# Side-chain swaps in a minibinder against human KCTD6

The starting design is a helical minibinder of 63 residues, and its target is human BTB/POZ domain-containing protein KCTD6. As modelled, the binder has no well-defined position on the target. All structures and binding effects described here are computed, not measured.

Target sequence: MDNGDWGYMMTDPVTLNVGGHLYTTSLTTLTRYPDSMLGAMFGGDFPTARDPQGNYFIDRDGPLFRYVLNFLRTSELTLPLDFKEFDLLRKEADFYQIEPLIQCLNDPKPLYPMDTFEEVVELSSTRKLSKYSNPVAVIITQLTITTKVHSLLEGISNYFTKWNKHMMDTRDCQVSFTFGPCDYHQEVSLRVHLMEYITKQGFTIRNTRVHHMSERANENTVEHNWTFCRLARKTDD

Starting design: PSFEEIKAEYRKELDILLDEARKYSEKPAEFIDRLFEEAKNENQLQNVIDWAKEMIELLKAQQ

Structure prediction before any mutation:
Amino acid sequence: MDNGDWGYMMTDPVTLNVGGHLYTTSLTTLTRYPDSMLGAMFGGDFPTARDPQGNYFIDRDGPLFRYVLNFLRTSELTLPLDFKEFDLLRKEADFYQIEPLIQCLNDPKPLYPMDTFEEVVELSSTRKLSKYSNPVAVIITQLTITTKVHSLLEGISNYFTKWNKHMMDTRDCQVSFTFGPCDYHQEVSLRVHLMEYITKQGFTIRNTRVHHMSERANENTVEHNWTFCRLARKTDD
Amino acid sequence: PSFEEIKAEYRKELDILLDEARKYSEKPAEFIDRLFEEAKNENQLQNVIDWAKEMIELLKAQQ
Repeated sequence: MDNGDWGYMMTDPVTLNVGGHLYTTSLTTLTRYPDSMLGAMFGGDFPTARDPQGNYFIDRDGPLFRYVLNFLRTSELTLPLDFKEFDLLRKEADFYQIEPLIQCLNDPKPLYPMDTFEEVVELSSTRKLSKYSNPVAVIITQLTITTKVHSLLEGISNYFTKWNKHMMDTRDCQVSFTFGPCDYHQEVSLRVHLMEYITKQGFTIRNTRVHHMSERANENTVEHNWTFCRLARKTDD
Repeated sequence: PSFEEIKAEYRKELDILLDEARKYSEKPAEFIDRLFEEAKNENQLQNVIDWAKEMIELLKAQQ
């Protein structure tokens, strides 16, 4: 051990002022990656800015430094489940030039928890056309949304009350709208609004189906189905 | 342009800054030069330039 090194103790606490947020840690933590900016600042004769209280000052995003510092402490990147600031954090990692952190941020797996599953919404339109109506076929239409995403069903029921007070039927996993004799424009308009509402909730179309069948000699049924999906996160219950 | 072409343009500005910094101290200039050589994207290159400018101002204030 060199006596000249006694004034440099790797466990001495250091307080950083990062964008107005104070962080206290050890020299060992700050110098863990000696090729980084922080390694240079605290491992050598590098001039450093100070705040009025004498803390080391870094003019960067304070809240995001929390994640940088925890990486220095553990060598692992740990983020909240729904972390949204990846681009900003990547810029901070670039500033501090912590190569292992930059690599973690550029590798998308497994930055997110892997407990995800698909939520499904089925939208169906069933039309019955009577051949006995001359010259115009009578259309009776049922538009049905089926899903276990109960918040979506509740939102549909609340949002569309003006469309459906006498025609809507709500069951455990379904909201249905019955039209009849159907104004085709009313069905199409409601269906487009429902599709827009569903997609605004983060769903995308997985497939569509059209099925034609005759249930009786003088009736034809046309069923259209749209399947919507989104990724959702499993919660511990 | 390629990253090496971009880096060469940044090198021109850095060399001016390092020449200025060396008037005050050699060790900080050596470290900045090393960080520049290790930079792997343009954001890191710009950050090194900005840091060199701040270092020069700090070195001047310590005279």

Each mutant carries one swap and is compared with the working design, the best sequence up to that point. The starting design is the first working design.

## Helices 2 and 3 and the loop between them

With L58M introduced in binder helix 3, the predicted affinity for KCTD6 stays as poor as before. The swap replaces a branched hydrophobic side chain with a more flexible one of similar size. Neither version is placed reliably on the target, so there are no contacts to compare, and L58 stays.

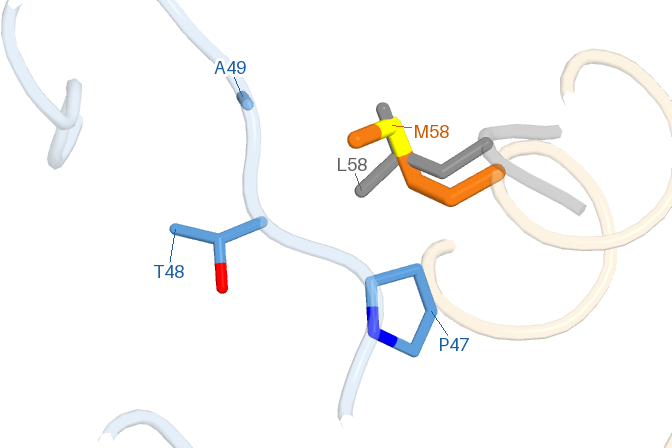
The L58M swap is shown with target P47, T48 and A49, with the old side chain in gray, the new one in orange and the target residues in blue. Each close-up shows one of several predicted models, with close polar atoms joined by dashes; the text follows the consensus of the predictions, so the two can differ.

Of the working design and the N43Y mutant, neither is predicted to be the better binder, and both fare poorly. Tyrosine puts a large aromatic ring in place of a small amide near the start of helix 3. The added surface does not settle the binder into a defined position, and the swap is dropped.

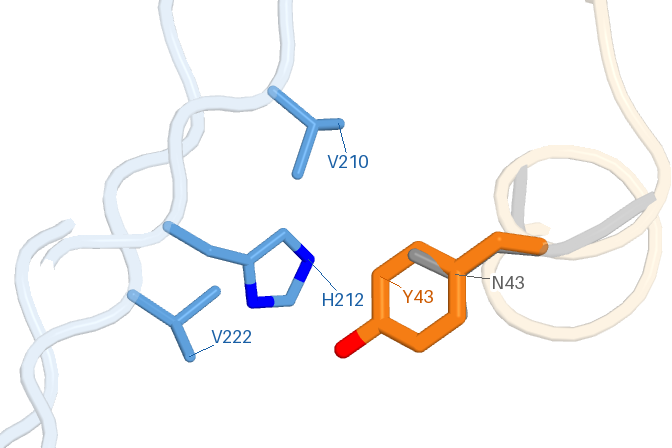
N43Y is shown with target V210, H212 and V222, with the old binder laid onto the new pose.

R34N, in helix 2, probably makes little difference to modelled binding. It shortens the side chain and removes a positive charge, but the placement of the binder is uncertain with either residue. The working design keeps R34.

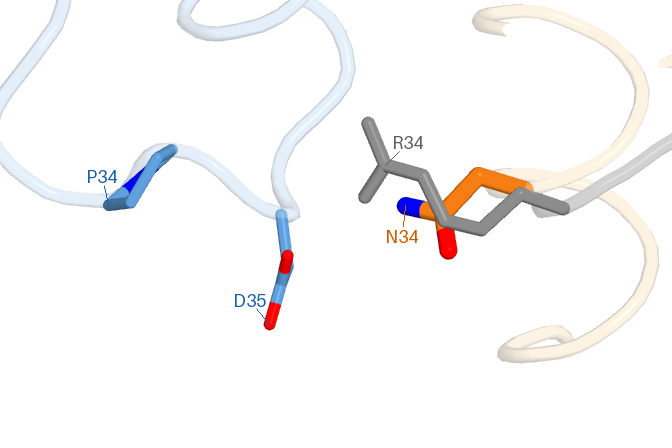
The binder's R34N swap is shown with target P34 and D35.

Relative to the working design, K40E gives a roughly equivalent predicted binder. This swap reverses a charge in the loop between helices 2 and 3. No dependable interface emerges with either lysine or glutamate, and the swap is not kept.

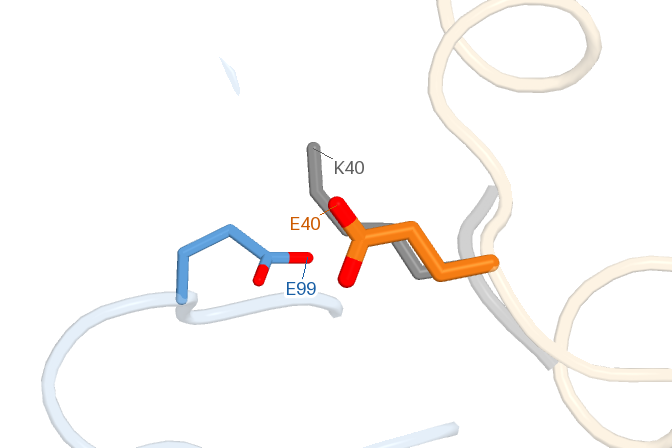
K40E is shown with target E99.

Carrying W51L, the binder is expected to attach just as weakly as before. Leucine keeps this helix 3 position hydrophobic while removing much of the bulk of tryptophan. The mutant still lacks a defined binding mode, so the working design is unchanged.

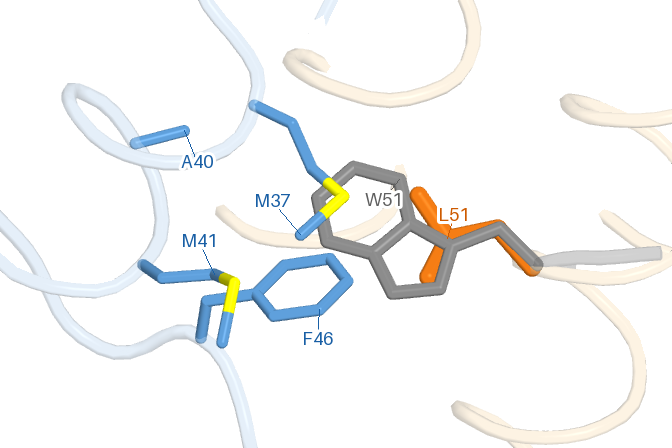
W51L is shown with target M37, A40, M41 and F46.

With Q62D introduced, the computed affinity holds at the same poor level. Aspartate adds a negative charge near the C-terminal end of helix 3, where glutamine is neutral. Neither residue can be assigned a trustworthy partner on the target, and Q62 remains.

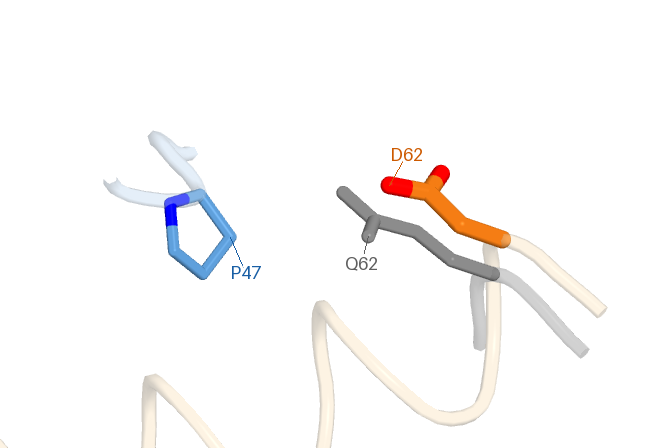
Q62D is shown with target P47.

Between the working design and the N43D mutant, the prediction favors neither, leaving both equally poor. Aspartate has nearly the shape of asparagine but carries a charge. Like tyrosine at this helix 3 position, it leaves the docking unresolved, and N43 stays.

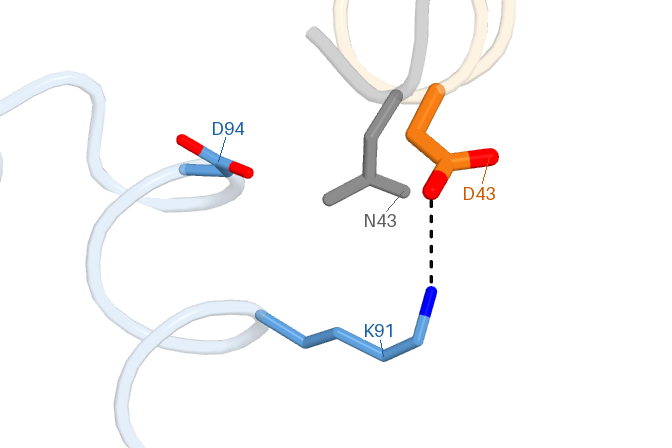
N43D is shown with target K91 and D94.

Q62F probably does nothing for the poor predicted binding. An aromatic ring at the end of helix 3 fixes the binder in place no better than aspartate does. The starting sequence remains the working design.

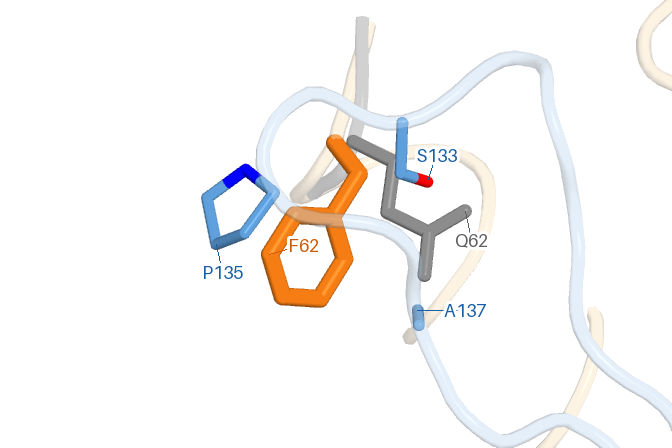
Q62F is shown with target S133, P135 and A137, with the old binder laid onto the new pose.

## Helix 2 and the start of helix 3

Relative to the working design, F31K makes a far better predicted binder. With phenylalanine at this helix 2 position the binder has no reliable placement, whereas with lysine it adopts a defined one. Binder K31 donates hydrogen bonds to the backbone of target A40 and G44 and rests against target A40 and F46.

Lysine appears to suit this site because its hydrocarbon stem can lie along nonpolar groups while its amino tip reaches backbone carbonyls where a target helix gives way to a loop. Phenylalanine cannot make those bonds, and its ring may also be too bulky here. F31K is carried forward.

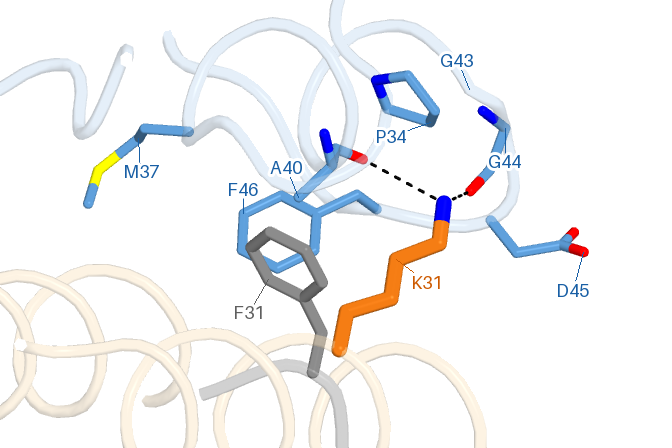
F31K is shown with target residues including A40, G43, G44, D45 and F46.

Carrying Q44H in helix 3, the binder is expected to attach less firmly. Binder Q44 hydrogen bonds to target D94 and lies against target D94 and Q97. Histidine keeps these contacts and adds a backbone hydrogen bond to target Q97, so the local picture does not explain the decline.

Elsewhere, the mutant gains contacts, including a salt bridge from binder K27 to target D45. However, binder L35 loses its contact with target M37 and its backbone hydrogen bond to target Q97, and binder N41 loses its hydrogen bond to target D94. The rigid ring may shift the interface at a net cost. Q44 is retained.

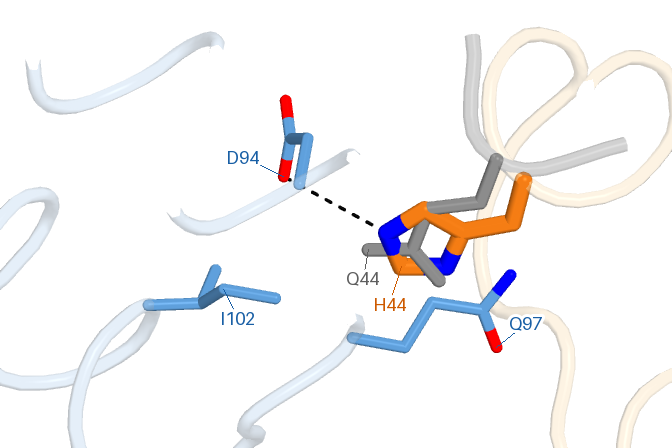
Q44H is shown with target D94, Q97 and I102.

With P28A introduced, the predicted affinity falls sharply. Binder P28, near the start of helix 2, sits against target F46 and P47, while the alanine mutant can no longer be placed with confidence. Proline rings fit well against aromatic side chains and also restrict the backbone, so the loss may reflect packing, local shape or both. The working design keeps P28.

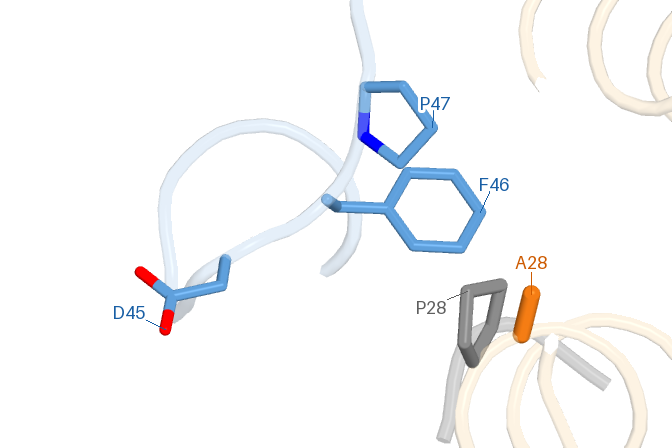
P28A is shown with target D45, F46 and P47.

Of the working design and the K31M mutant, the better predicted binder is the working design. Methionine lies against target A40, G44 and F46 but cannot donate the hydrogen bonds that lysine makes to the target backbone. Binder P28 also loses contact with target F46, and binder L35 loses its backbone hydrogen bond to target Q97.

Gains elsewhere, including a hydrogen bond from binder R34 to the backbone of target P34, evidently do not compensate. The result suggests that a long nonpolar chain supplies only part of what lysine offers, and K31 stays.

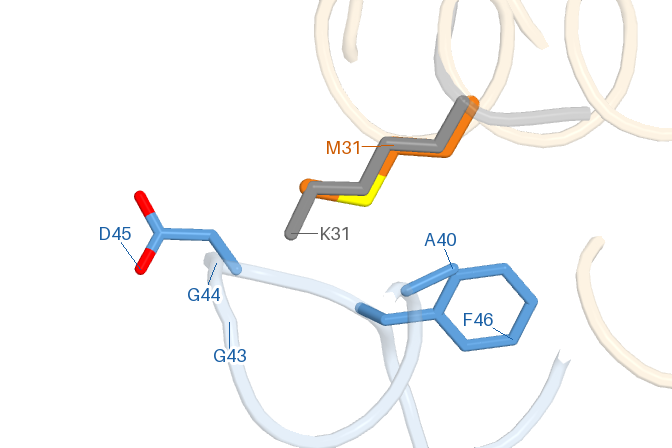
K31M is shown with target A40, G43, G44, D45 and F46.

E38N, in helix 2, is predicted to improve binding. Binder E38 holds a negative charge close to that of target D35, whereas the shorter, neutral asparagine only grazes target D35 and Q97. Since no substantial contact is added, the gain most likely comes from relieving repulsion. E38N joins F31K in the working design.

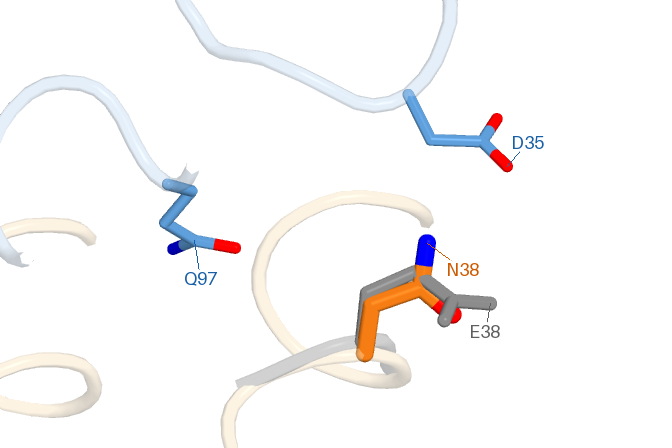
E38N is shown with target D35 and Q97.

## The nonpolar face of helix 3

Relative to the working design, W51V makes a better predicted binder. Binder W51 contacts target M37, F46 and F95, and valine keeps the contacts with M37 and F95 while giving up F46. The contacts alone do not explain the gain, although a compact side chain may let helix 3 settle more comfortably against this hydrophobic patch.

The earlier W51L swap also reduces bulk, but in a design with no defined binding mode, where any benefit could be hidden. W51V is carried forward.

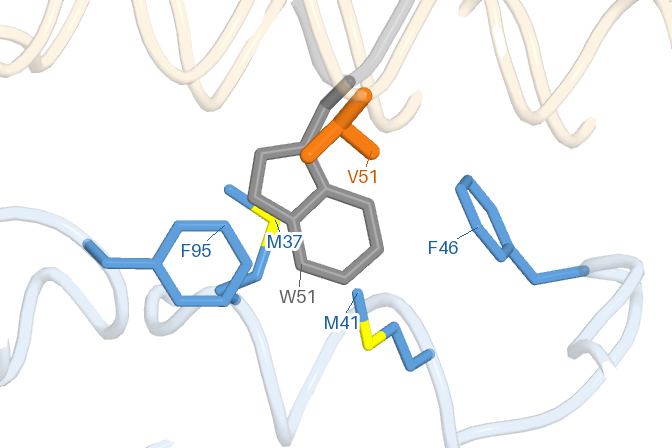
W51V is shown with target M37, M41, F46 and F95.

Carrying L59F, the binder is expected to attach about as firmly as before. Leucine and phenylalanine both rest on target P47. In the mutant, binder V51 reaches target M41 and F46 and binder P28 reaches target D45, while binder K31 loses contact with target F46. These shifts bring no clear net gain, suggesting that either hydrophobic side chain serves. L59 is retained.

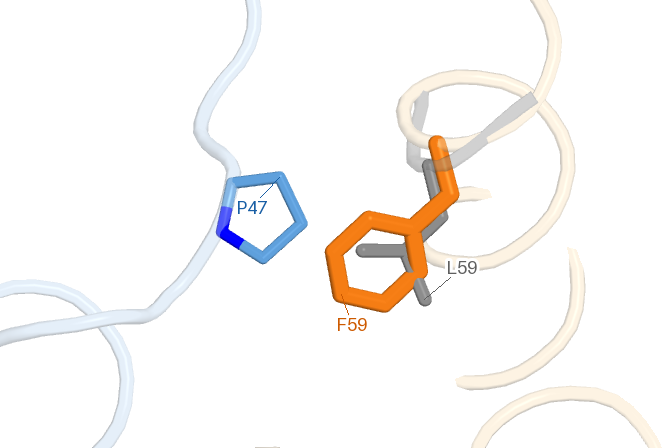
L59F is shown with target P47.

## Helix 2 and the adjoining loop

With R34N introduced into the current working design, the computed affinity holds roughly steady. This time the contacts can be compared: the salt bridge from binder R34 to target D35 becomes a hydrogen bond from asparagine to the same residue. A neutral donor therefore seems an adequate partner for this aspartate. With no advantage to the swap, R34 stays.

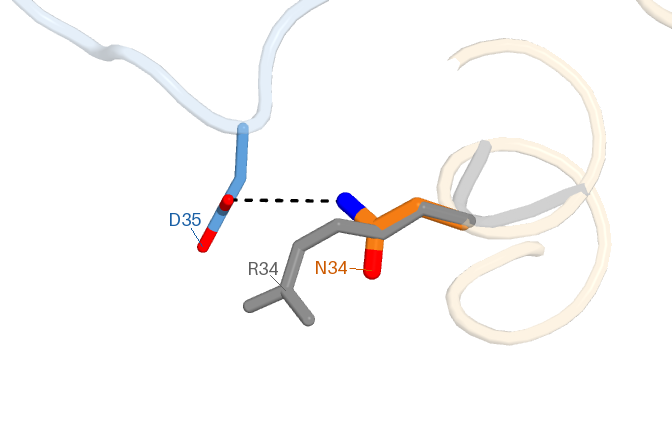
R34N is shown with target D35.

Of the working design and the K31S mutant, the working design is predicted to bind slightly better. Serine still touches target A40 and F46 but lacks the hydrogen bonds to the backbone of target A40 and G44. Binder K27 loses contact with target D45, while binder R34 gains a hydrogen bond to the backbone of target P34 and binder V51 reaches target F46.

The small penalty suggests that lysine's hydrogen bonds help without being essential, and that much of the F31K gain may come from removing the ring. Serine and methionine are tested in different working designs, so they cannot be ranked directly. K31 is kept.

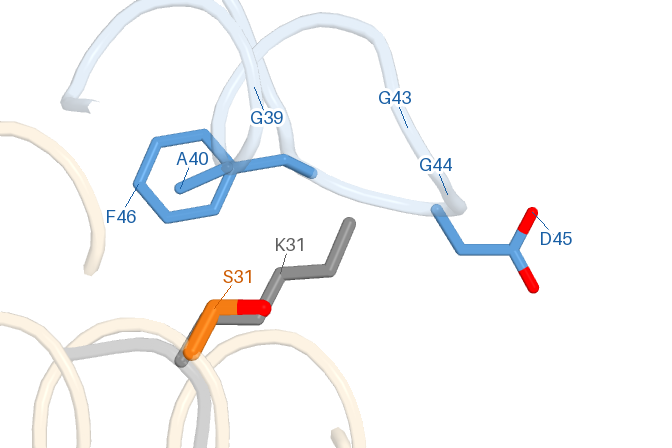
K31S is shown with target G39, A40, G43, G44, D45 and F46.

A39T, in the loop after helix 2, probably makes little difference to modelled binding. Alanine and threonine both only brush target Q97. Binder N43 loses its hydrogen bond to target D94, and binder Q44 no longer lies against target Q97, but these losses appear to be tolerated. The swap is not adopted.

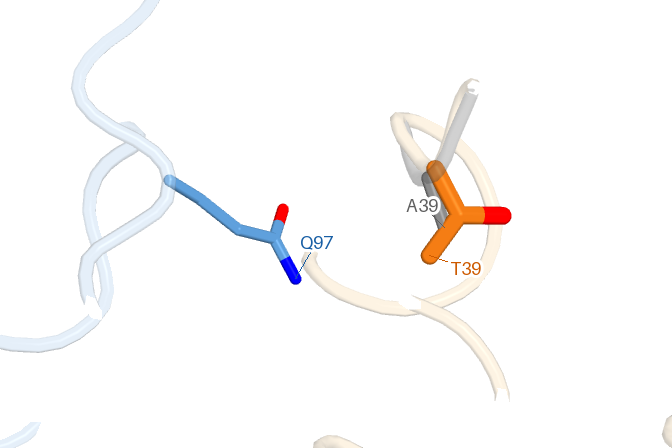
A39T is shown with target Q97.

## The whole interface

The best design overall combines F31K, E38N and W51V. It is predicted to bind far better than the starting design, and its interface is modelled with confidence.

Final design: PSFEEIKAEYRKELDILLDEARKYSEKPAEKIDRLFENAKNENQLQNVIDVAKEMIELLKAQQ

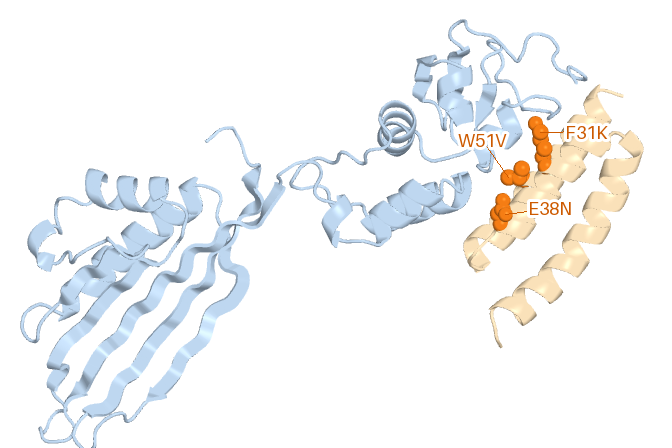
The final complex is shown with the target in pale blue, the binder in pale orange and the side chains that differ from the start as orange spheres.

On binder helix 2, the predictions favor proline at position 28, against target F46 and P47, and lysine at position 31, reaching the backbone of target A40 and G44. Binder I32 adds nonpolar contact with target F46, and binder L35 with target S36, M37 and A40, although no swap tests either. Beside target D35, arginine or asparagine serves at binder position 34, and a neutral side chain is preferred to an acidic one at position 38.

The loop and the start of helix 3 supply a polar edge, where the amides of binder N41, N43 and Q44 hydrogen bond to target D94. Further along, the favored surface is hydrophobic. A compact valine at binder position 51 meets target M37 and F95, while binder M55, L58 and L59 cover the target loop around P47, with phenylalanine also tolerated at position 59.

The predictions argue most strongly against alanine in place of binder P28 and against phenylalanine at binder position 31, where methionine is also unfavorable and serine costs a little. They likewise favor a binder without histidine at position 44, without bulky tryptophan at position 51, and without a negative charge facing target D35.